User: The target is a DF family (seleno)protein from an unclassified Streptomyces, possibly just one domain of it: MNVEVLVIPDCPHSEPAAARVRQVLTELGLDDVEVSTRVITDQVQAERTGFTGSPTLLIDGHDPFTEPGRQAGLACRVYRTPDGFSGLPSPGQLRQALTSEPSQTRGDTRTGRVHEGKHGP
The starting binder is an antibody Fv: VH: QVQLQESGAELVRPGASVKLSCKASGYTFTIYFMNWVKQRPGQGLEWIGNIYPKNGSTNYNQKFKDKATLTVDKSSNTAYIQLSSPTSEDSAVYYCTRGAEVFAYWGQGTTLTVSA VL: DIQLTQSPALMSASPGEKVTMTCSASSSIVFLYWYQQKPRSSPKPWIYLPSFHVSGVPARFSGSGSGTSYSLTISSMEAEDAATYYCQQGNSLPRTFGGGTKLELK

The two are predicted to dock like this:
């Protein structure tokens, strides 16, 4: 599993996104998962990476929080969480996202057993 | 403490290229976007574009892409805007401002007057 | 480009009056920012939407709205509130501003 955190600086709702992701990975016993941070600097890069606002989380290149109608672009992002709007997904949302994406595994081509999110690798 | 110090007022003739400067202090210059904003009396505020100093990447408002060139000098923590072929419509106050989406820190503004 | 239309362009209020001004977007947006500008000064960030606390802004100022319709409200006008207010969208490039609402003390 590879986790990228795509960001722009100075978002007013920003919190340390990479730090929260690493903390959740530690709680899940996934301390060996690499978390990288990348600054998105122009519109072309935003479109190429699927960056729909800061922060964007990519798990093996996929954004688990995709929303219809959001466009790629240099903007801050708002997440709907159980506690209201936030600049980051909640820890619970992150746990679910980090444990619920097994269907795109690189080492196993079987895809017929994907049914629910559960704690992951 | 973040400070953005802009160059002094400029009076130029039409067609004479001009370069305005913005010296930044109080933060790590290379890892925050610097923007330029134009303000004409009665026409409000227009975003010209921005630059990410670490790698020089720019984003321009299409309206200004043939008028303005944004550059930086990382060694002096200074951002620049160069205006090509100025006309009376380029007479305005030009602000540098730090921010990507919202502009939290502003310079004091530079008045550019393009003489007839 | 997302166009922002502010209304009214000019208004007056006496001390103690409630003030409301509007900003309409040409398409749906999520982030809208308000700036206060006094004469001979640069704009100052004032209200961030969705709600985010901006240090030093008096509690009598509030913002509301979503989608294409936004407002800034002063619950009780004070003399120091006389200024021009601009809205700005952060949803896309280019960043765009409204034309401004000039608020004068009556």
């Amino acid at each position: 599993m590879n986790v990228e955190v795509l960001v722009i600086p100075d978002c007013p709702h920003s919190e340390p996104a990479a730090a929260r992701v690493r903390q959740v990975l530690t709680e899940l016993g996934l301390d060996d998962v690499e978390v990288s941070t990348r600054v998105i600097t122009d519109q072309v890069q935003a479109e190429r990476t699927g960056f729909t606002g800061s922060p964007t989380l990519l798990i093996d290149g996929h954004d688990p929080f995709t929303e219809p109608g959001r466009q790629a672009g240099l903007a801050c992002r708002v997440y709907r969480t159980p506690d209201g709007f936030s600049g980051l997904p909640s820890p619970g949302q992150l746990r679910q996202a980090l444990t619920s994406e097994p269907s795109q595994t690189r080492g196993d081509t079987r895809t017929g057993r994907v049914h629910e999110g559960k704690h992951g690798p | 403490q973040v400070q953005l110090q802009e160059s002094g007022a400029e009076l130029v003739r039409p067609g004479a290229s001009v370069k305005l400067s913005c010296k930044a202090s109080g933060y790590t210059f290379t890892i925050y976007f610097m923007n330029w904003v134009k303000q004409r009396p009665g026409q409000g505020l227009e975003w010209i574009g921005n630059i990410y100093p670490k790698n020089g990447s720019t984003n321009y408002n299409q309206k200004f892409k043939d008028k303005a060139t944004l550059t930086v000098d990382k060694s002096s923590n200074t951002a620049y805007i160069q205006l090509s072929s100025p006309t009376s419509e380029d007479s305005a106050v030009y602000y540098c401002t730090r921010g990507a989406e919202v502009f939290a820190y502003w310079g004091q503004g530079t008045t550019l007057t393009v003489s007839a | 480009d997302i166009q922002l239309t502010q209304s009214p362009a000019l208004m007056s209020a006496s001390p103690g009056e409630k003030v409301t001004m509007t900003c309409s977007a040409s398409s749906s947006i999520v982030f809208l920012y308000w700036y206060q500008q006094k004469p001979r000064s640069s704009p100052k960030p004032w209200i961030y939407l969705p709600s985010f606390h901006v240090s030093g802004v008096p509690a009598r100022f509030s913002g509301s709205g979503s989608g294409t319709s936004y407002s800034l409200t002063i619950s009780s006008m004070e003399a120091e509130d006389a200024a021009t207010y601009y809205c700005q969208q952060g949803n896309s490039l280019p960043r765009t501003f409204g034309g401004g609402t000039k608020l004068e003390l009556k």
Where is the site?

Advisor: Mostly on loops, around I8 to H13, V39 to Q43 and L74 to V78. Target residues have no prefix; H: and L: mark the heavy and light chains, each numbered sequentially. All structures and outcomes here come from computation, not experiment. Each candidate is compared with the baseline, the best design so far.

User: Does binding get better or worse with L:F52->V/L:L93->H?

Advisor: Worse, the prediction says. L:F52 in CDR-L2 packs against P12 and H13, and valine loses that hold. The pose shifts, and L:H93 hydrogen-bonds to the L74 backbone, but the new contacts apparently do not compensate.

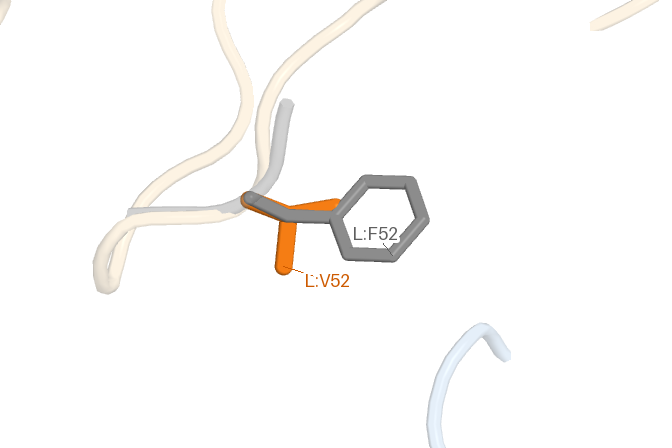
L:F52->V, with the old binder laid onto the new pose, old side chain gray and new orange; no target residue, otherwise blue, is near enough to draw. Only one of the repeated predictions is pictured each time, with dashes for its possible hydrogen bonds; the text goes by what most predictions agree on, which may be fewer bonds.

User: Is the binder improved by H:Y32->H/L:N91->S?

Advisor: It appears not; predicted binding worsens sharply, with no reliable placement. H:Y32 in CDR-H1 rests on P9 and D10, while L:N91 has no steady contact. The smaller, more polar histidine may cover the proline poorly.

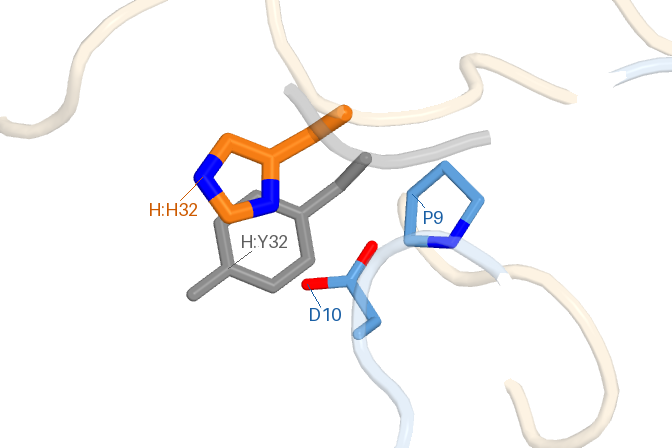
H:Y32->H beside P9 and D10.

User: With H:N59->D/L:F31->M, should we expect improvement?

Advisor: No, expect a steep decline, and no trustworthy pose. H:N59 has no stable partner, but L:F31 in CDR-L1 lies against H13 and V78. Flexible methionine may be a poor replacement for that flat ring.

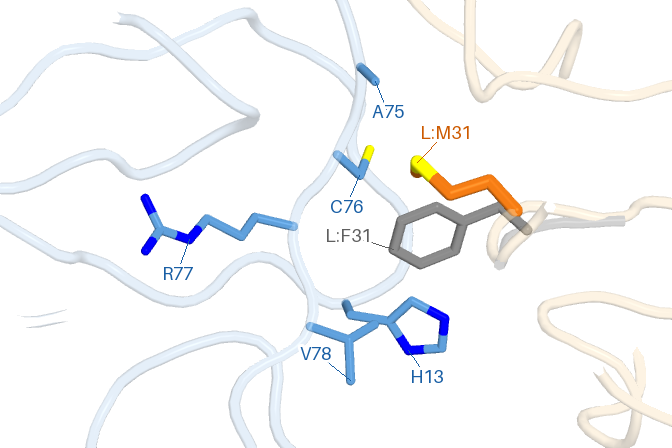
L:F31->M laid onto the earlier pose, near H13, C76 and V78.

User: Gain, loss or no change from H:F33->H/H:N59->D?

Advisor: A predicted loss. H:F33 only grazes L74, and in the shifted pose neither new residue holds the target. Such small contact changes leave the decline unexplained.

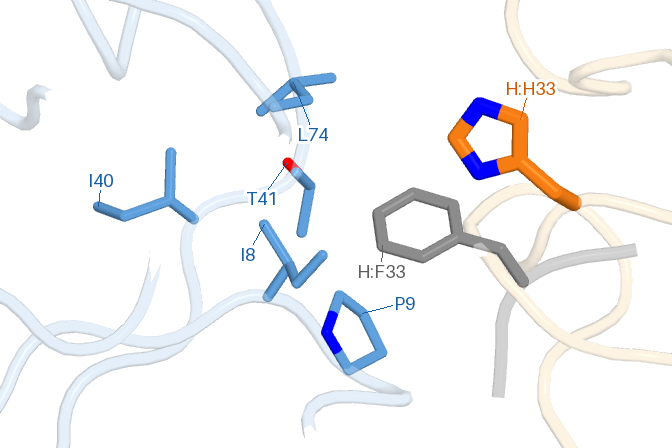
H:F33->H near P9, T41 and L74.

User: Better or worse with H:F33->V/H:Y52->R?

Advisor: Much worse, most likely; the model cannot place it confidently. The original rings brush L74 and T41, respectively. Shrinking one and putting a charge in place of the other may disrupt a shared aromatic surface.

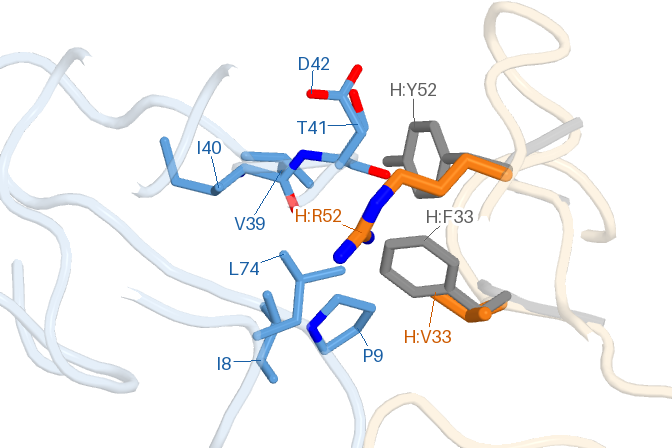
H:F33->V/H:Y52->R laid onto the earlier pose, near P9, T41 and L74.

User: Does H:N55->D/L:F52->Y improve the binder?

Advisor: It appears so in the prediction, and this becomes the baseline. The pose shifts, tyrosine gives up the packing on P12 and H13, and H:55 has no steady contact before or after. These contacts do not explain the gain.

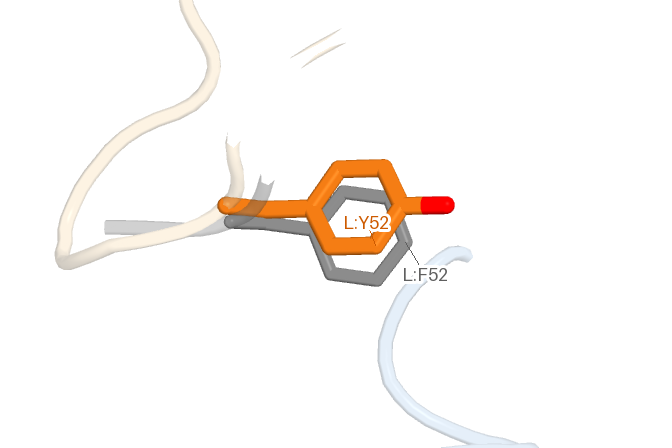
L:F52->Y, with the old binder laid onto the new pose and no target residue near enough to draw.

User: Should we expect improvement from H:Y52->L/L:F31->T?

Advisor: No, expect a large decline, without a dependable pose. In this baseline, H:Y52 hydrogen-bonds to the T41 backbone and packs on L74, while L:F31 spans H13, V78, S86 and G87. Leucine has no hydroxyl, and threonine is probably too short to span that patch.

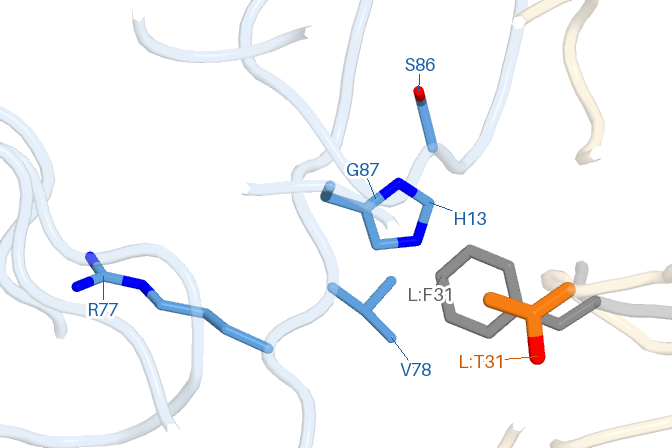
L:F31->T near H13, V78, S86 and G87.

User: Gain, loss or no change from L:V30->Y/L:Y33->L?

Advisor: A large predicted loss, with placement uncertain. L:V30 sits against F85 and S86, where tyrosine may be too bulky. L:Y33 lightly touches P12 and H13, so losing its ring could also matter.

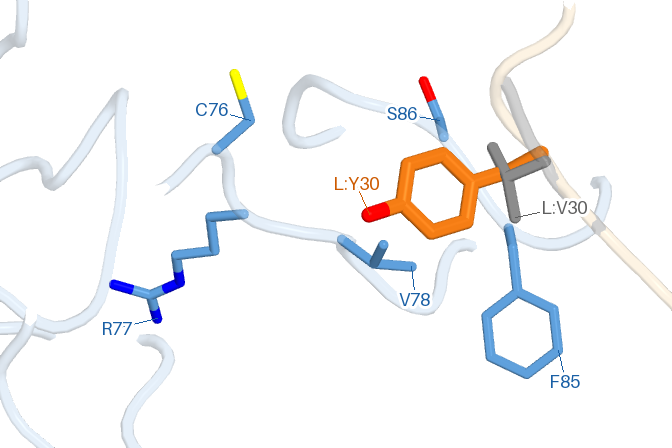
L:V30->Y laid onto the earlier pose, near V78, F85 and S86.

User: Is binding better or worse with H:Y32->M/L:F31->M?

Advisor: Far worse, as modelled. H:M32 keeps P9 but loses D10; L:M31 keeps H13 and V78 but loses S86 and G87. The pose moves, and H:Y52 drops its bond to T41. Hydrophobicity alone seems insufficient to replace these rings.

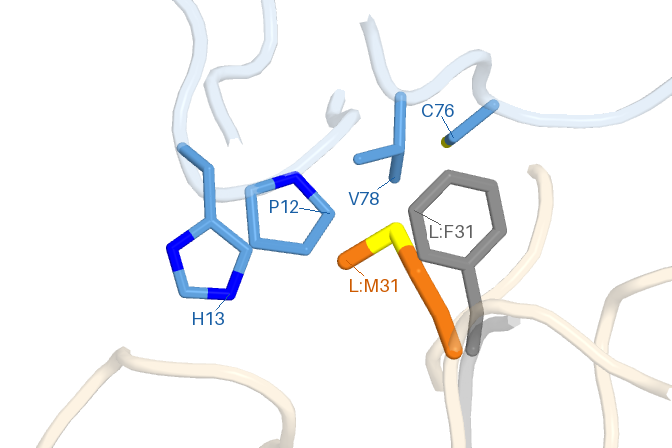
L:F31->M, with the old binder laid onto the new pose, near P12, H13, C76 and V78.

User: Is the binder improved by H:I31->T/H:A100->Y?

Advisor: It appears not; predicted binding worsens. Threonine keeps isoleucine's contact with T41 but loses P9. In CDR-H3, H:A100 just reaches I8, whereas tyrosine packs on I8, A75 and C76. The extra packing brings no net benefit, perhaps because the ring crowds the loop.

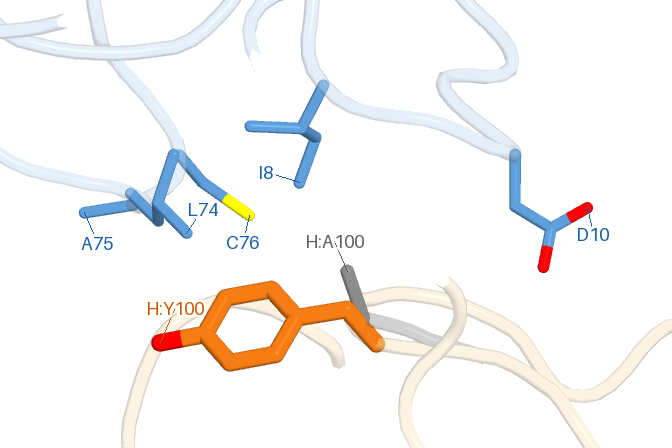
H:A100->Y near I8, A75 and C76.

User: If we introduce H:F33->G/H:Y52->I, should it improve?

Advisor: No, expect a severe decline and no credible pose. Both rings pack on L74, and H:Y52 also bonds to the T41 backbone. Glycine has no side chain and isoleucine no polar group, so this surface probably loses both shape and anchoring.

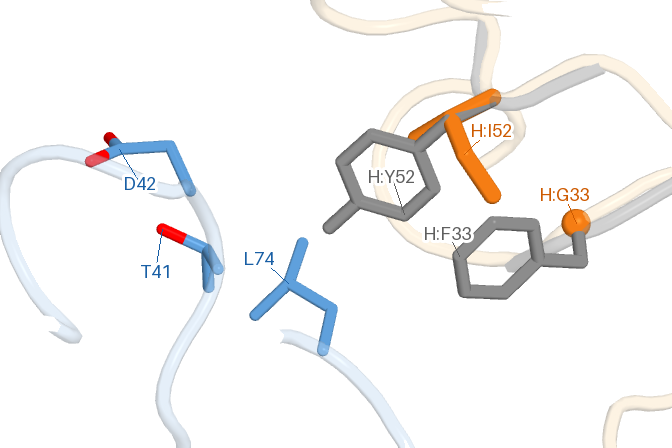
H:F33->G/H:Y52->I laid onto the earlier pose, near T41, D42 and L74.

User: Gain, loss or no change from H:I31->T/L:S51->P?

Advisor: A predicted gain, and both substitutions join the baseline. H:31 goes from packing on P9 and T41 to skimming P9, while L:51 comes just within reach of H13. In the shifted pose, H:F33 settles against I8, P9 and T41, although H:Y52 loses its T41 bond and L74 packing. Proline may stiffen CDR-L2 helpfully, but its effect is not isolated.

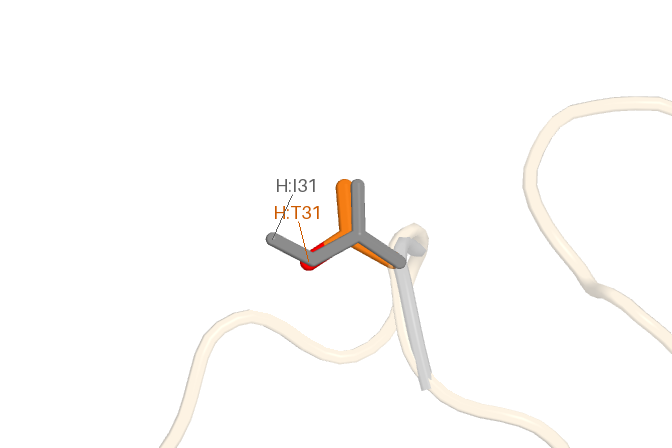
H:I31->T, with the old binder laid onto the new pose and no target residue near enough to draw.

User: Better or worse with H:Y32->P/L:R95->H?

Advisor: Much worse, most likely, with no convincing placement. Proline removes the ring covering P9 and D10 and may distort CDR-H1. Histidine may be too short to keep the hydrogen bond from L:R95 to the L74 backbone.

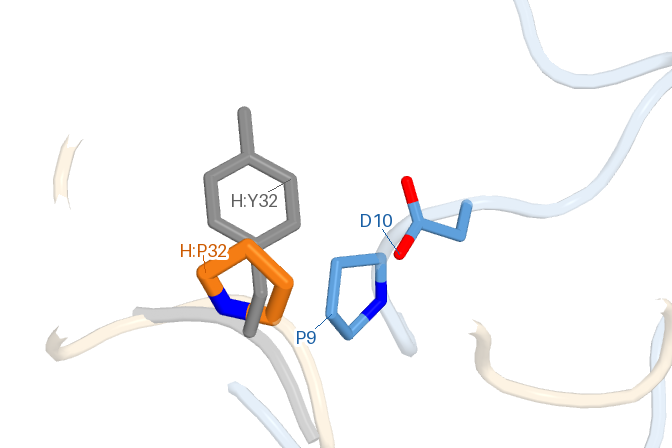
H:Y32->P laid onto the earlier pose, beside P9 and D10.

User: Does H:D55->Q/H:E101->M improve the binder?

Advisor: It appears not; modelled binding worsens. Glutamine turns a light touch on T41 into a hydrogen bond. Methionine keeps the packing on A75 and C76 and adds I8, but loses glutamate's bond to the C76 backbone. The salt bridge between H:R98 and D10 also disappears, as does H:Y32's packing on P9, which may outweigh the additions.

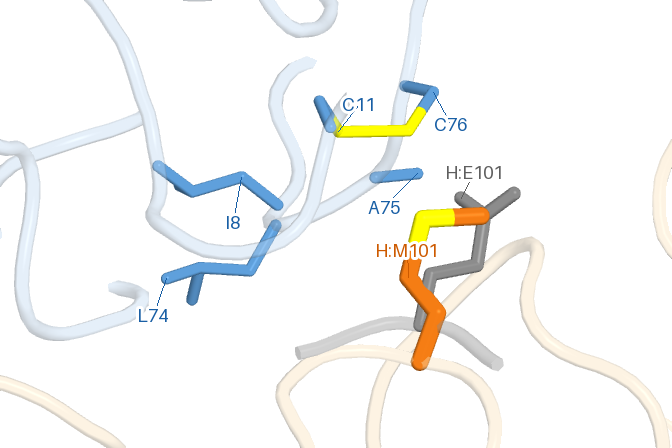
H:E101->M near I8, A75 and C76.

User: Should we expect improvement from L:G90->L/L:L93->D?

Advisor: No, expect a major decline, with the pose unresolved. In CDR-L3, L:G90 lies close to L74 and A75, and L:L93 packs on L74. Leucine may not fit in glycine's place, and aspartate would set a charge against a nonpolar side chain.

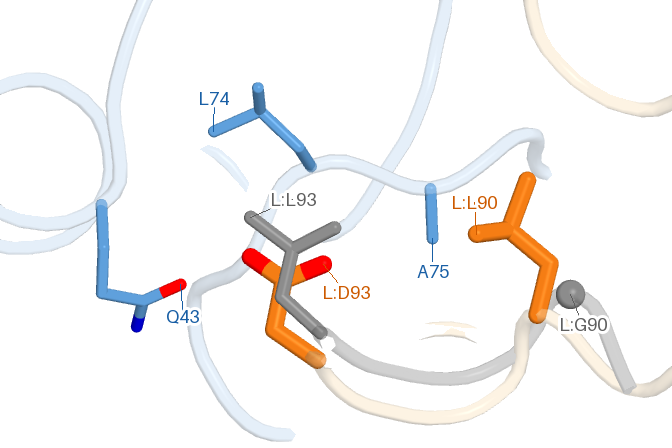
L:G90->L/L:L93->D laid onto the earlier pose, near Q43, L74 and A75.

User: Gain, loss or no change from H:A100->S/H:E101->S?

Advisor: A predicted gain, making this the baseline. H:100 trades packing on I8 for a hydrogen bond to the P9 backbone. H:101 gives up its packing on A75 and its bond to the C76 backbone, keeping only a light touch on C76. Small polar residues may fit better here, though neither serine can be credited alone.

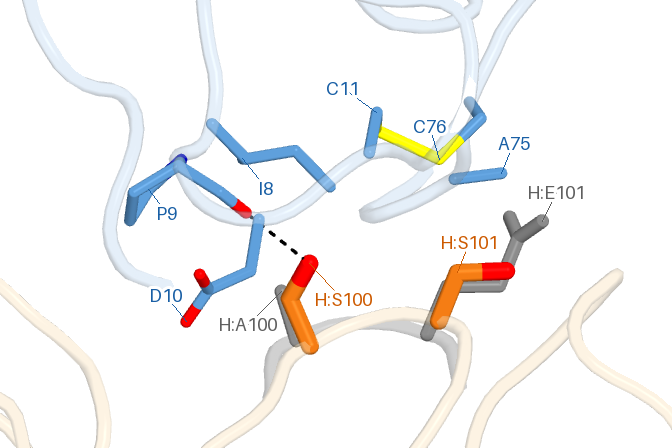
H:A100->S/H:E101->S near I8, P9, A75 and C76.

User: Is binding better or worse with H:T31->I/H:A104->K?

Advisor: Most likely neither, so the baseline stays. Either residue at H:31 merely brushes P9, and H:104 has no steady contact as alanine or lysine. Both positions seem peripheral in this pose.

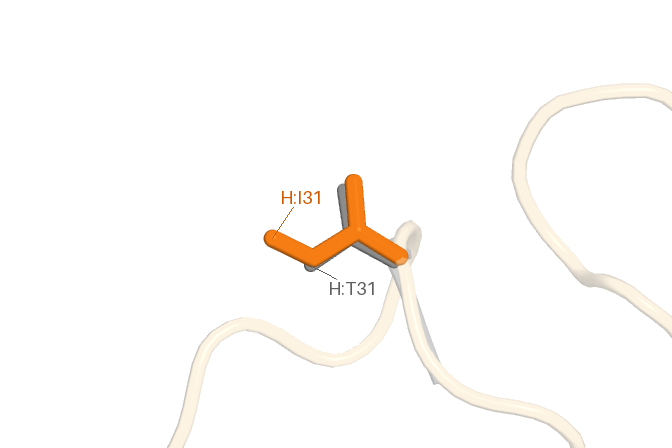
H:T31->I, with no target residue near enough to draw.

User: Which design is best overall?

Advisor: The one carrying H:I31->T/H:N55->D/H:A100->S/H:E101->S/L:S51->P/L:F52->Y. It is predicted to bind far better than the start, with a confidently modelled interface: VH: QVQLQESGAELVRPGASVKLSCKASGYTFTTYFMNWVKQRPGQGLEWIGNIYPKDGSTNYNQKFKDKATLTVDKSSNTAYIQLSSPTSEDSAVYYCTRGSSVFAYWGQGTTLTVSA VL: DIQLTQSPALMSASPGEKVTMTCSASSSIVFLYWYQQKPRSSPKPWIYLPPYHVSGVPARFSGSGSGTSYSLTISSMEAEDAATYYCQQGNSLPRTFGGGTKLELK

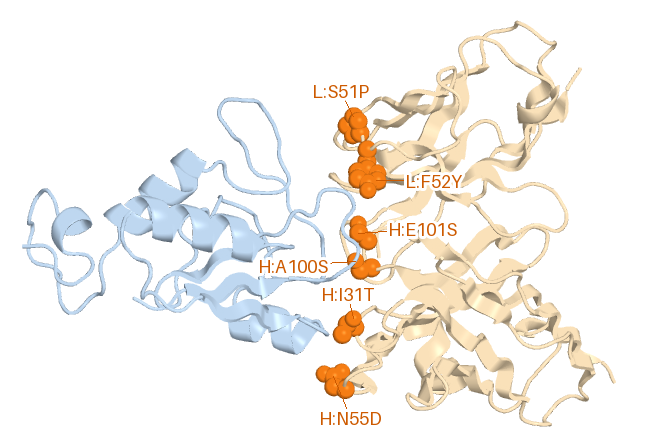
The final complex, target pale blue and binder pale orange, with side chains that differ from the start as orange spheres.

User: What does this target want from a binder?

Advisor: The predictions favor aromatic packing on its loops, backed by well-placed polar bonds. H:Y32 covers P9 and D10, H:F33 meets I8, P9, T41 and L74, H:Y52 lies on V39 and T41, and L:F31 spans C76 to V78. H:V102, L:Y33, L:Y48 and L:Y52 surround P12, while nonpolar L:L93 packs on L74.

For polar partners, they favor H:R98 opposite D10, a small serine at H:100 for the P9 backbone, and L:R95 for the L74 backbone. H:S57 and H:N59 bond to T41, and the backbone of L:P50 and L:P51 bonds to H13.

They disfavor replacing the rings at H:32, H:33, H:52 and L:31, adding bulk at H:100, L:30 or L:90, and putting an acid at L:93. Because substitutions come in pairs, each single-position preference remains an inference.